# Variants of a minibinder against a TIGR02301 family protein

The target is a TIGR02301 family protein from the Rhizobium/Agrobacterium group.

Target sequence: MAICIAGSFSAFAAHADTLPSVPTGAEMDVAFQGMIYARACDIRYKRPAMIWDSKSVFLKYAREAYSDPQAITEKAFKESQIQTTRAYAKASKEFTVEFCTRLAKLFQQQLGR

Starting binder: PTKEEVLRAIREVKARLERILNDPKYAPAFFPFAGILEGHIAGLFREFAENPDDPAVRENLQARVMVLNRMIDQLKAVV

Backbone model:
């Protein structure tokens, strides 16, 4: 129970095993977007490690917020890969080498590496 | 936290994000996540407006501001 230090943990710890209808928190949404960007970076520059690192970052935050974090992560990962089409990855000017390098560093930082 | 403290905290993280998005040193690292962060800030204002007198809501909103500030710190650190 002493886990209720809201500033140190995600405020949404009472969530069910599925994605809730209320926001899961900014960290979860950024981590989800990170999985999309990681796939786009892999499509453009062949960086498959970023895909797995982004999934691991999402799982890290899911463990703080959900009773079945593995299930939520698999669902979110599949959706992120579906959303990230090759056309989107190649058309967007945001996926530069510099951006993808910063994003990879962010994933490593989040994983304590 | 009081209503005034929570509202100030939300306004402050909004202003912080606006300054960062106008700073060419940081803007490229933040632009891809700006919509998400701005959406969450808008959500904080909305929830405050709907439930300003509930102390539990105010505590939750303050904690969410602290998370947003931590995320901003983390994004700055990789620049």
């Amino acid at each position: 129970m002493a886990i209720c230090i809201a500033g140190s943990f995600s405020a949404f710890a009472a969530h069910a095993d599925t994605l809730p209808s209320v926001p899961t928190g900014a960290e979860m949404d950024v981590a989800f977007q990170g999985m999309i960007y990681a796939r786009a970076c892999d499509i453009r520059y062949k960086r498959p490690a970023m895909i797995w690192d982004s999934k691991s970052v999402f799982l890290k935050y899911a463990r703080e917020a959900y009773s079945d974090p593995q299930a939520i992560t698999e669902k979110a990962f599949k959706e992120s890969q579906i959303q990230t089409t090759r056309a989107y990855a190649k058309a967007s000017k945001e996926f530069t080498v510099e951006f993808c390098t910063r994003l990879a560093k962010l994933f490593q930082q989040q994983l304590g590496r | 936290p009081t209503k005034e403290e929570v509202l100030r905290a939300i306004r402050e993280v909004k202003a912080r994000l606006e300054r960062i998005l106008n700073d060419p040193k940081y803007a490229p690292a933040f632009f891809p996540f700006a919509g998400i962060l701005e959406g969450h800030i808008a959500g904080l204002f909305r929830e405050f407006a709907e439930n300003p007198d509930d102390p539990a809501v105010r505590e939750n909103l303050q904690a969410r501001v602290m998370v947003l500030n931590r995320m901003i710190d983390q994004l700055k650190a990789v620049v």

All structures are predicted, and every binding outcome is computed from them rather than measured.

## Pro32Leu, Arg64Met and Arg70Lys

In the binder's second helix, Pro32 packs against target Tyr37 and Phe99 and makes a backbone hydrogen bond to Tyr37. In its third helix, Arg70 forms a salt bridge with target Glu27, while Arg64 has no steady partner. Compared with the starting design, the computed outcome is negative for binding. The mutant has no reliable pose, perhaps because two contacting residues change together, and the start remains the best design so far.

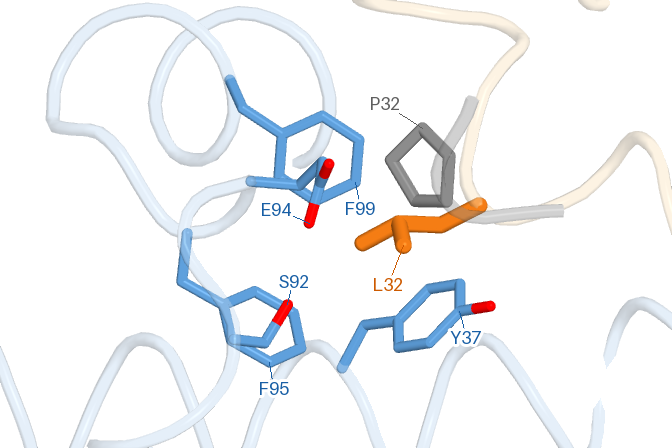
Pro32Leu near target Tyr37 and Phe99, with the old side chain gray, the new one orange and target residues blue. Each close-up shows one of several predicted models, with close polar atoms joined by dashes; the discussion ignores those that don't recur across predictions.

## Pro28Gln, Met66Leu and Leu68Phe

Binder Pro28, in the second helix, grazes target Arg102. In the third, Leu68 grazes target Ala26 and Met66 makes no lasting contact. The mutant is a large predicted regression from the best design so far. Its placement is uncertain, and such marginal contacts do not explain the loss.

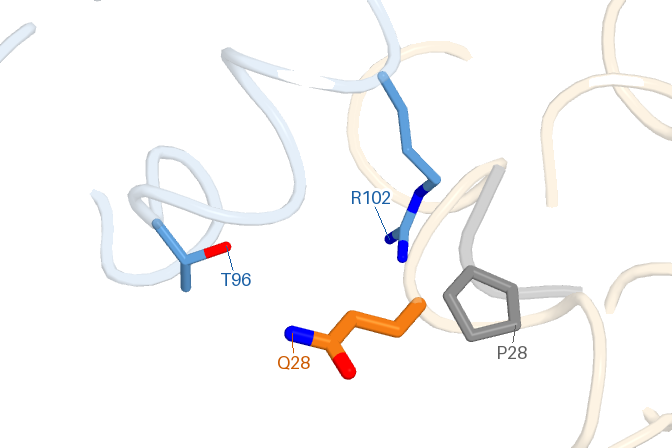
Pro28Gln near target Thr96 and Arg102.

## Asn60Phe

Asn60, in the binder's third helix, has no steady contact with the target. The binder with Asn60Phe is predicted to be much weaker than the best design so far. No dependable pose emerges, and no lost contact accounts for this, although a bulky ring might disturb the binder's own fold.

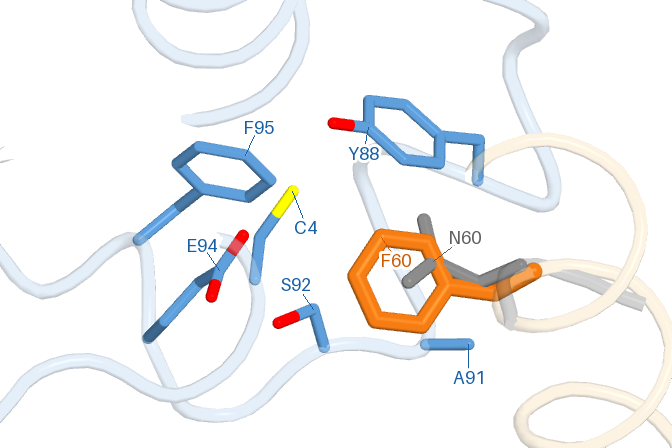
Asn60Phe near target Tyr88 and Phe95, with the previous binder overlaid.

## Phe33Leu, Val67Asn and Arg70Gln

Binder Phe33, in the second helix, rests against target Val30 and Tyr37, while third-helix Val67 and Arg70 both engage target Glu27. Together the edits are a large loss for predicted binding. The complex is poorly defined, plausibly because an aromatic ring, a hydrophobic contact and a charge pair are given up at once.

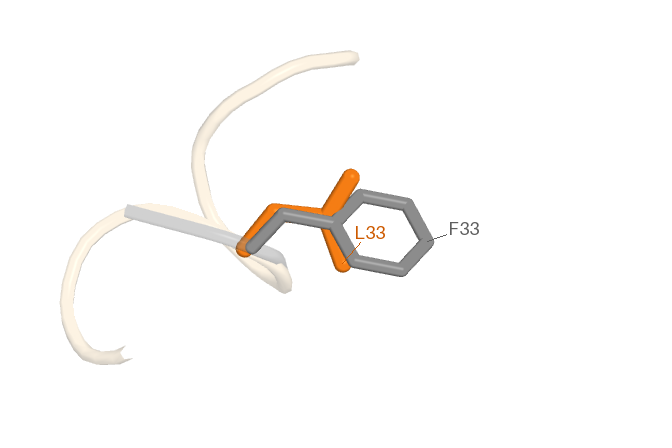
Phe33Leu with the previous binder overlaid and no target residue close enough to draw.

## Leu37Tyr

Binder Leu37 lies in the second helix without a regular target partner. Against the best design so far, the computed effect is negative. The mutant cannot be placed with confidence; the larger, more polar tyrosine may fit poorly among the binder's helices.

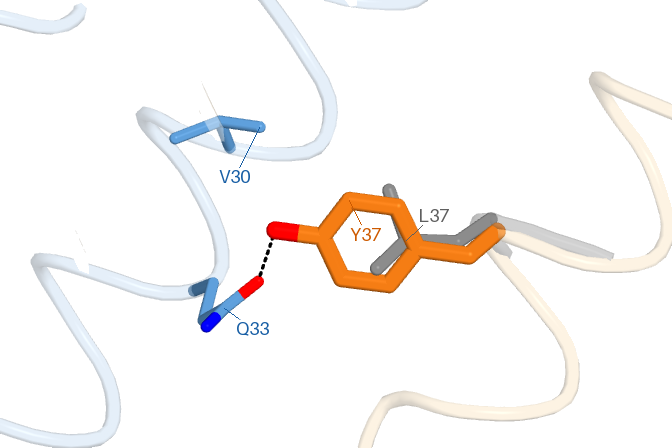
Leu37Tyr near target Val30 and Gln33, with the previous binder overlaid.

## Arg70Met

Binder Arg70, the salt-bridge partner of target Glu27, now changes alone. The prediction is a steep decline from the best design so far, with no settled pose. Uncharged methionine cannot pair with glutamate, which suggests that the bridge helps anchor the third helix.

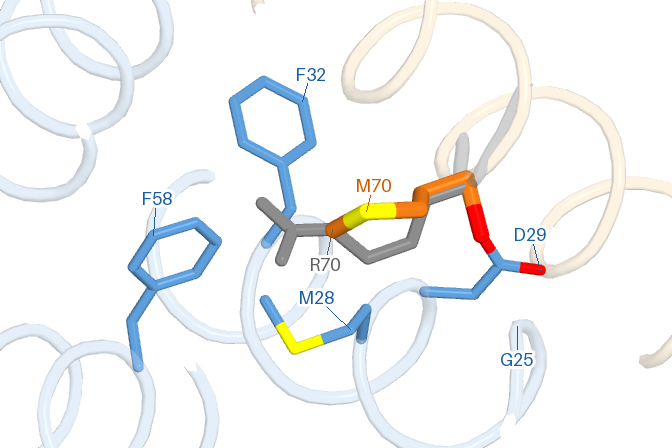
Arg70Met near target Met28 and Asp29, with the previous binder overlaid.

## Ile36Leu

Ile36, in the binder's second helix, lies against target Asp29, Val30 and Gln33. With leucine there, the binder is modelled as weaker than the best design so far, and its position is uncertain. The two residues are isomers, so side-chain shape probably matters here.

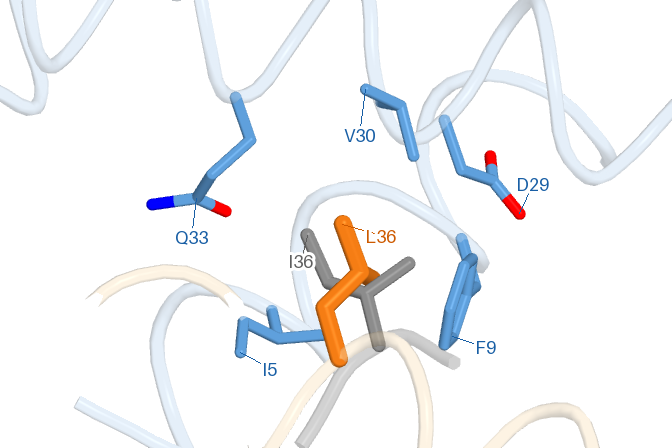
Ile36Leu near target Asp29, Val30 and Gln33.

## His40Val

One turn further along, binder His40 covers target Gly25 and Ala26 and hydrogen bonds to Asp29. His40Val is a major loss for computed binding. No trustworthy complex results, possibly because valine's side chain offers the aspartate no hydrogen bond.

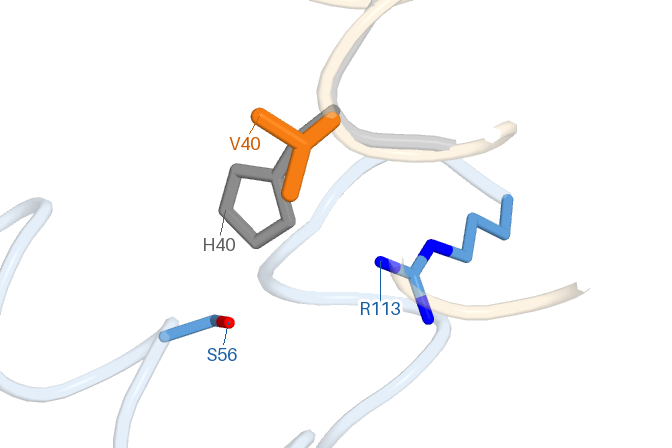
His40Val near target Ser56 and Arg113, with the previous binder overlaid.

## Pro32Leu, Ala63Glu and Arg64Ala

Binder Pro32 meets target Tyr37 and Phe99, whereas third-helix Ala63 and Arg64 lack steady contacts. Relative to the best design so far, the computed outcome is strongly negative, and the pose is unresolved. Losing the proline may contribute, as may a more negative helix facing acidic target residues, but the effects cannot be separated.

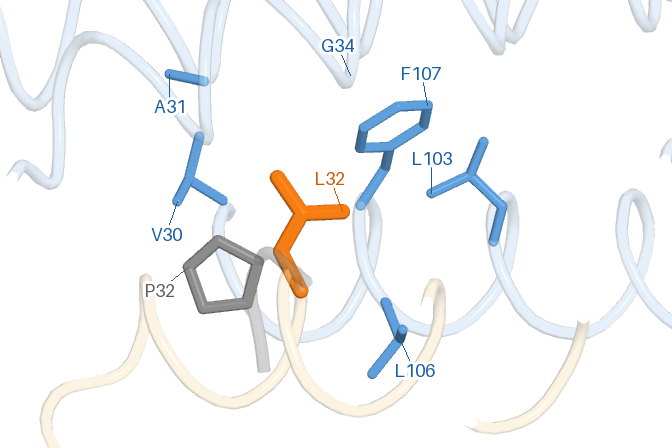
Pro32Leu near target Val30, Leu103 and Leu106, with the previous binder overlaid.

## Ala29Trp, Arg64Trp and Met71Arg

Binder Ala29, in the second helix, brushes target Arg102. In the third, Arg64 has no stable partner and Met71 packs against target Ala26, Glu27 and Val30. This mutant is predicted to fall far below the best design so far. It lacks a reliable pose; a buried charge at position 71 or either bulky tryptophan could be responsible.

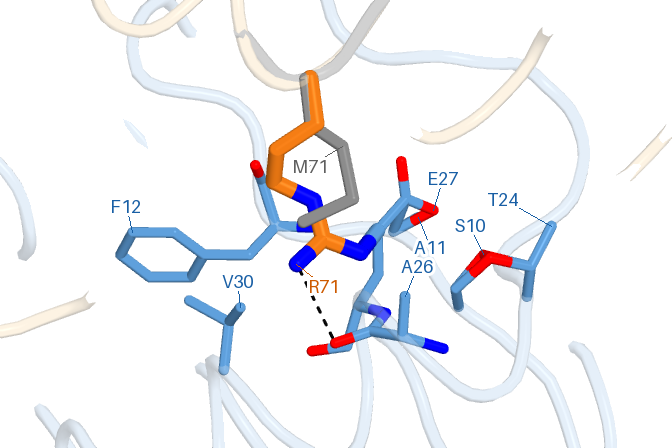
Met71Arg near target Ala26, Glu27 and Val30, with the previous binder overlaid.

## His40Thr

Threonine replaces binder His40, which hydrogen bonds to target Asp29. The resulting binder is expected to be much weaker than the best design so far. Its placement is unclear, and threonine, though polar, may be too short to reach the aspartate.

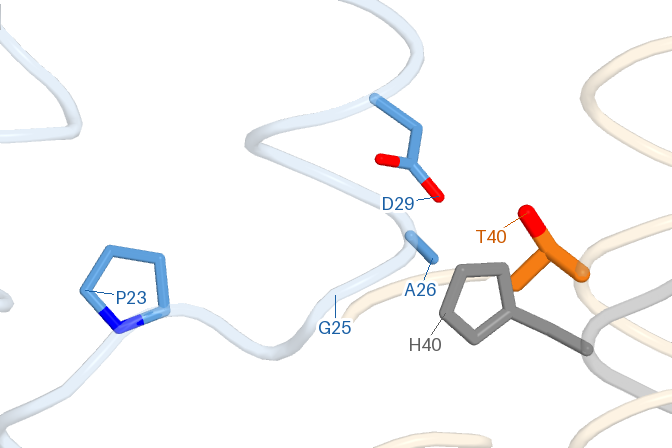
His40Thr near target Gly25, Ala26 and Asp29.

## His40Leu

Leucine is closer in size to binder His40, the neighbor of target Gly25, Ala26 and Asp29. The edit is a large loss for modelled binding. Again no pose is convincing, suggesting that bulk cannot substitute for the polar ring.

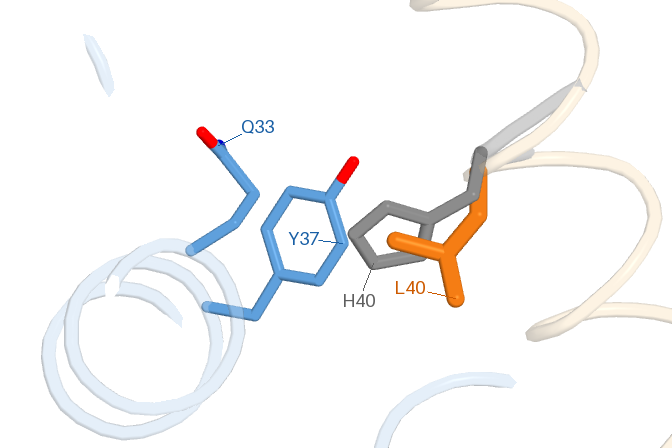
His40Leu near target Gln33 and Tyr37, with the previous binder overlaid.

## Met71Leu

Binder Met71 sits against target Ala26, Glu27 and Val30. Compared with the best design so far, the computed outcome is about flat, and the edit is not kept. Leucine retains the first two contacts but loses Val30, so the site appears to tolerate another hydrophobic residue of similar size.

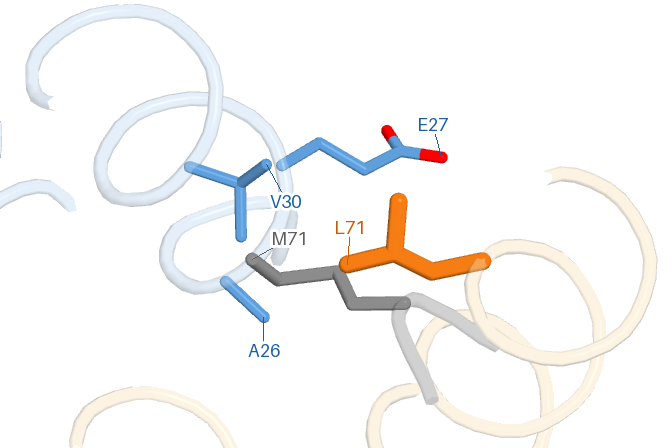
Met71Leu near target Ala26, Glu27 and Val30.

## Leu37Phe, His40Trp and Leu68Tyr

Of these binder residues, His40 engages target Gly25, Ala26 and Asp29, Leu68 only skims Ala26, and Leu37 has no consistent contact. The prediction is a severe regression from the best design so far. No pose is well supported, perhaps because three larger rings crowd the region while the histidine is lost.

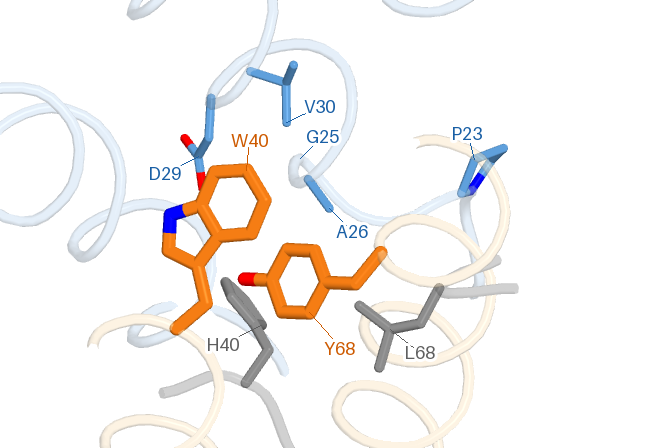
His40Trp and Leu68Tyr near target Gly25, Ala26 and Asp29.

## Met71Ile

Isoleucine replaces binder Met71 beside target Ala26, Glu27 and Val30. This binder is predicted to be stronger than the starting design and becomes the best design so far. Unlike leucine, isoleucine keeps all three contacts. Since methionine makes them too, the advantage may come from a less flexible, beta-branched side chain.

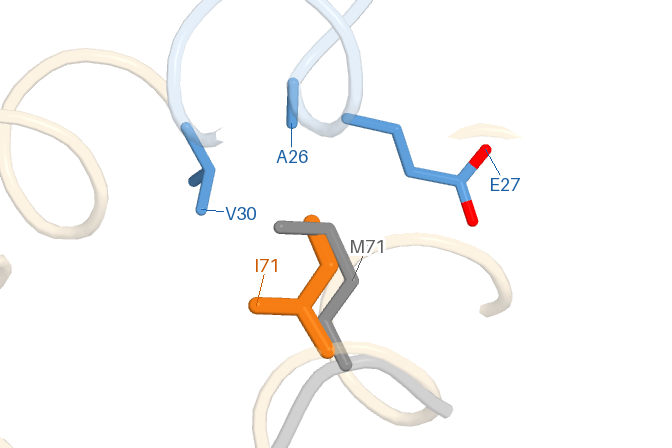
Met71Ile near target Ala26, Glu27 and Val30.

## Glu12Arg, Ala49Asp and Ala63Arg

Binder Glu12, Ala49 and Ala63 lie in the first, second and third helices respectively, none in steady contact with the target. The edits are a gain for predicted binding and are carried forward with Met71Ile. Only Arg63 reaches the target, lightly touching Pro23, so contacts explain little. The altered surface charge may help, but no single edit can be credited.

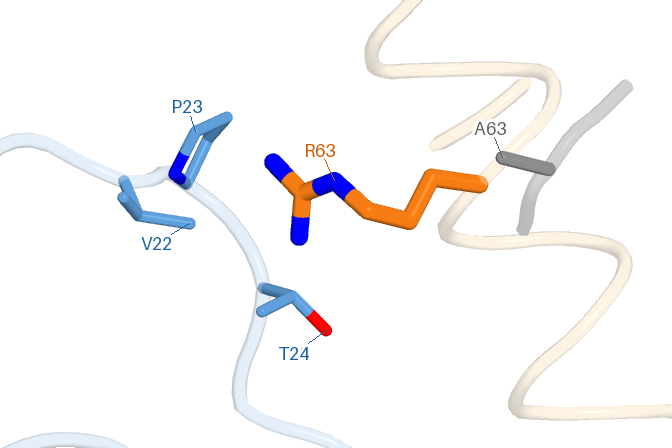
Ala63Arg near target Val22, Pro23 and Thr24.

## Ala29Asp, Pro32Val and Gln74Leu

Binder Ala29 grazes target Arg102, Pro32 engages target Tyr37 and Phe99, and third-helix Gln74 hydrogen bonds to target Gln110. Against the best design so far, the computed result is strongly negative, and the edits are dropped. The pose is uncertain. The loss may reflect removal of the proline, the missing glutamine hydrogen bond, or a new charge near hydrophobic residues.

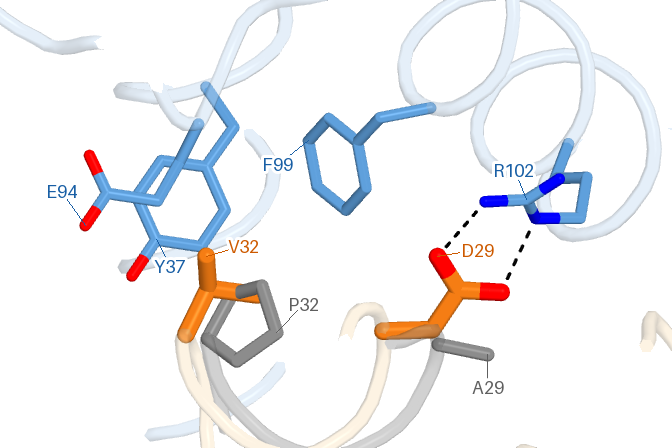
Pro32Val and Ala29Asp near target Tyr37, Phe99 and Arg102.

## Ile36Asn

In the best design so far, binder Ile36 packs against target Asp29 and Gln33. Ile36Asn is a large predicted step down and is not retained. No clear pose remains. Although both partners are polar, the position seems to need isoleucine's shape and nonpolar surface.

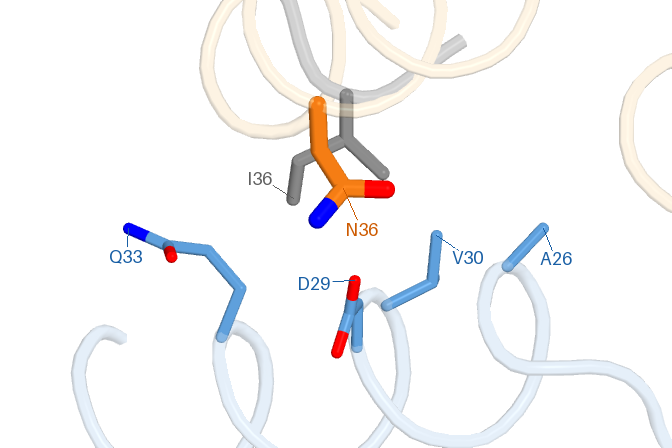
Ile36Asn near target Asp29, Val30 and Gln33.

## Ala29Met

Binder Ala29 makes only glancing contact with target Arg102. With methionine there, the binder is predicted to be far stronger than the best design so far, and the edit is kept. Met29 packs against target Phe99, Arg102 and Leu103, and binder Val79 gains a backbone hydrogen bond to Arg102. The long, flexible side chain probably fills a largely hydrophobic site beyond alanine's reach.

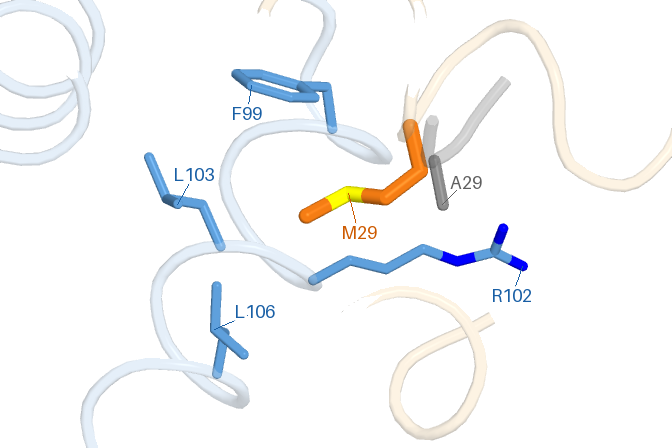
Ala29Met near target Phe99, Arg102 and Leu103.

## The resulting design and the target's preferences

The best design overall carries Glu12Arg, Ala29Met, Ala49Asp, Ala63Arg and Met71Ile. It is predicted to bind far better than the start, through a confidently modelled interface.

Final binder: PTKEEVLRAIRRVKARLERILNDPKYAPMFFPFAGILEGHIAGLFREFDENPDDPAVRENLQRRVMVLNRIIDQLKAVV

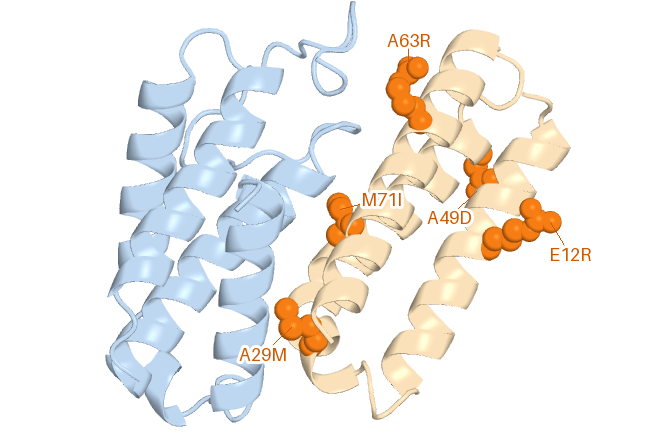
The final complex, with the target pale blue, the binder pale orange and side chains that differ from the start as orange spheres.

On the binder's second helix, the predictions favor a long hydrophobic residue, Met29, against target Phe99, Arg102 and Leu103. They also favor beta-branched Ile36 against target Asp29 and Gln33, and the polar ring of His40 bonded to Asp29. Binder Pro32 and aromatic Phe33 cover target Tyr37 and Phe99, although neither is edited alone.

On the third helix, they favor positively charged Arg70 paired with target Glu27, compact Val67 beside it, and hydrophobic Ile71 against target Ala26, Glu27 and Val30. At the binder's end, Val78 packs against target Arg102, Lys105 and Leu106, and Val79 holds Arg102.

The predictions disfavor replacing binder His40, neutralizing Arg70, or changing the shape or polarity of Ile36. They also argue against aromatic residues at binder positions 37 and 60, even though the original residues there make no steady contact with the target.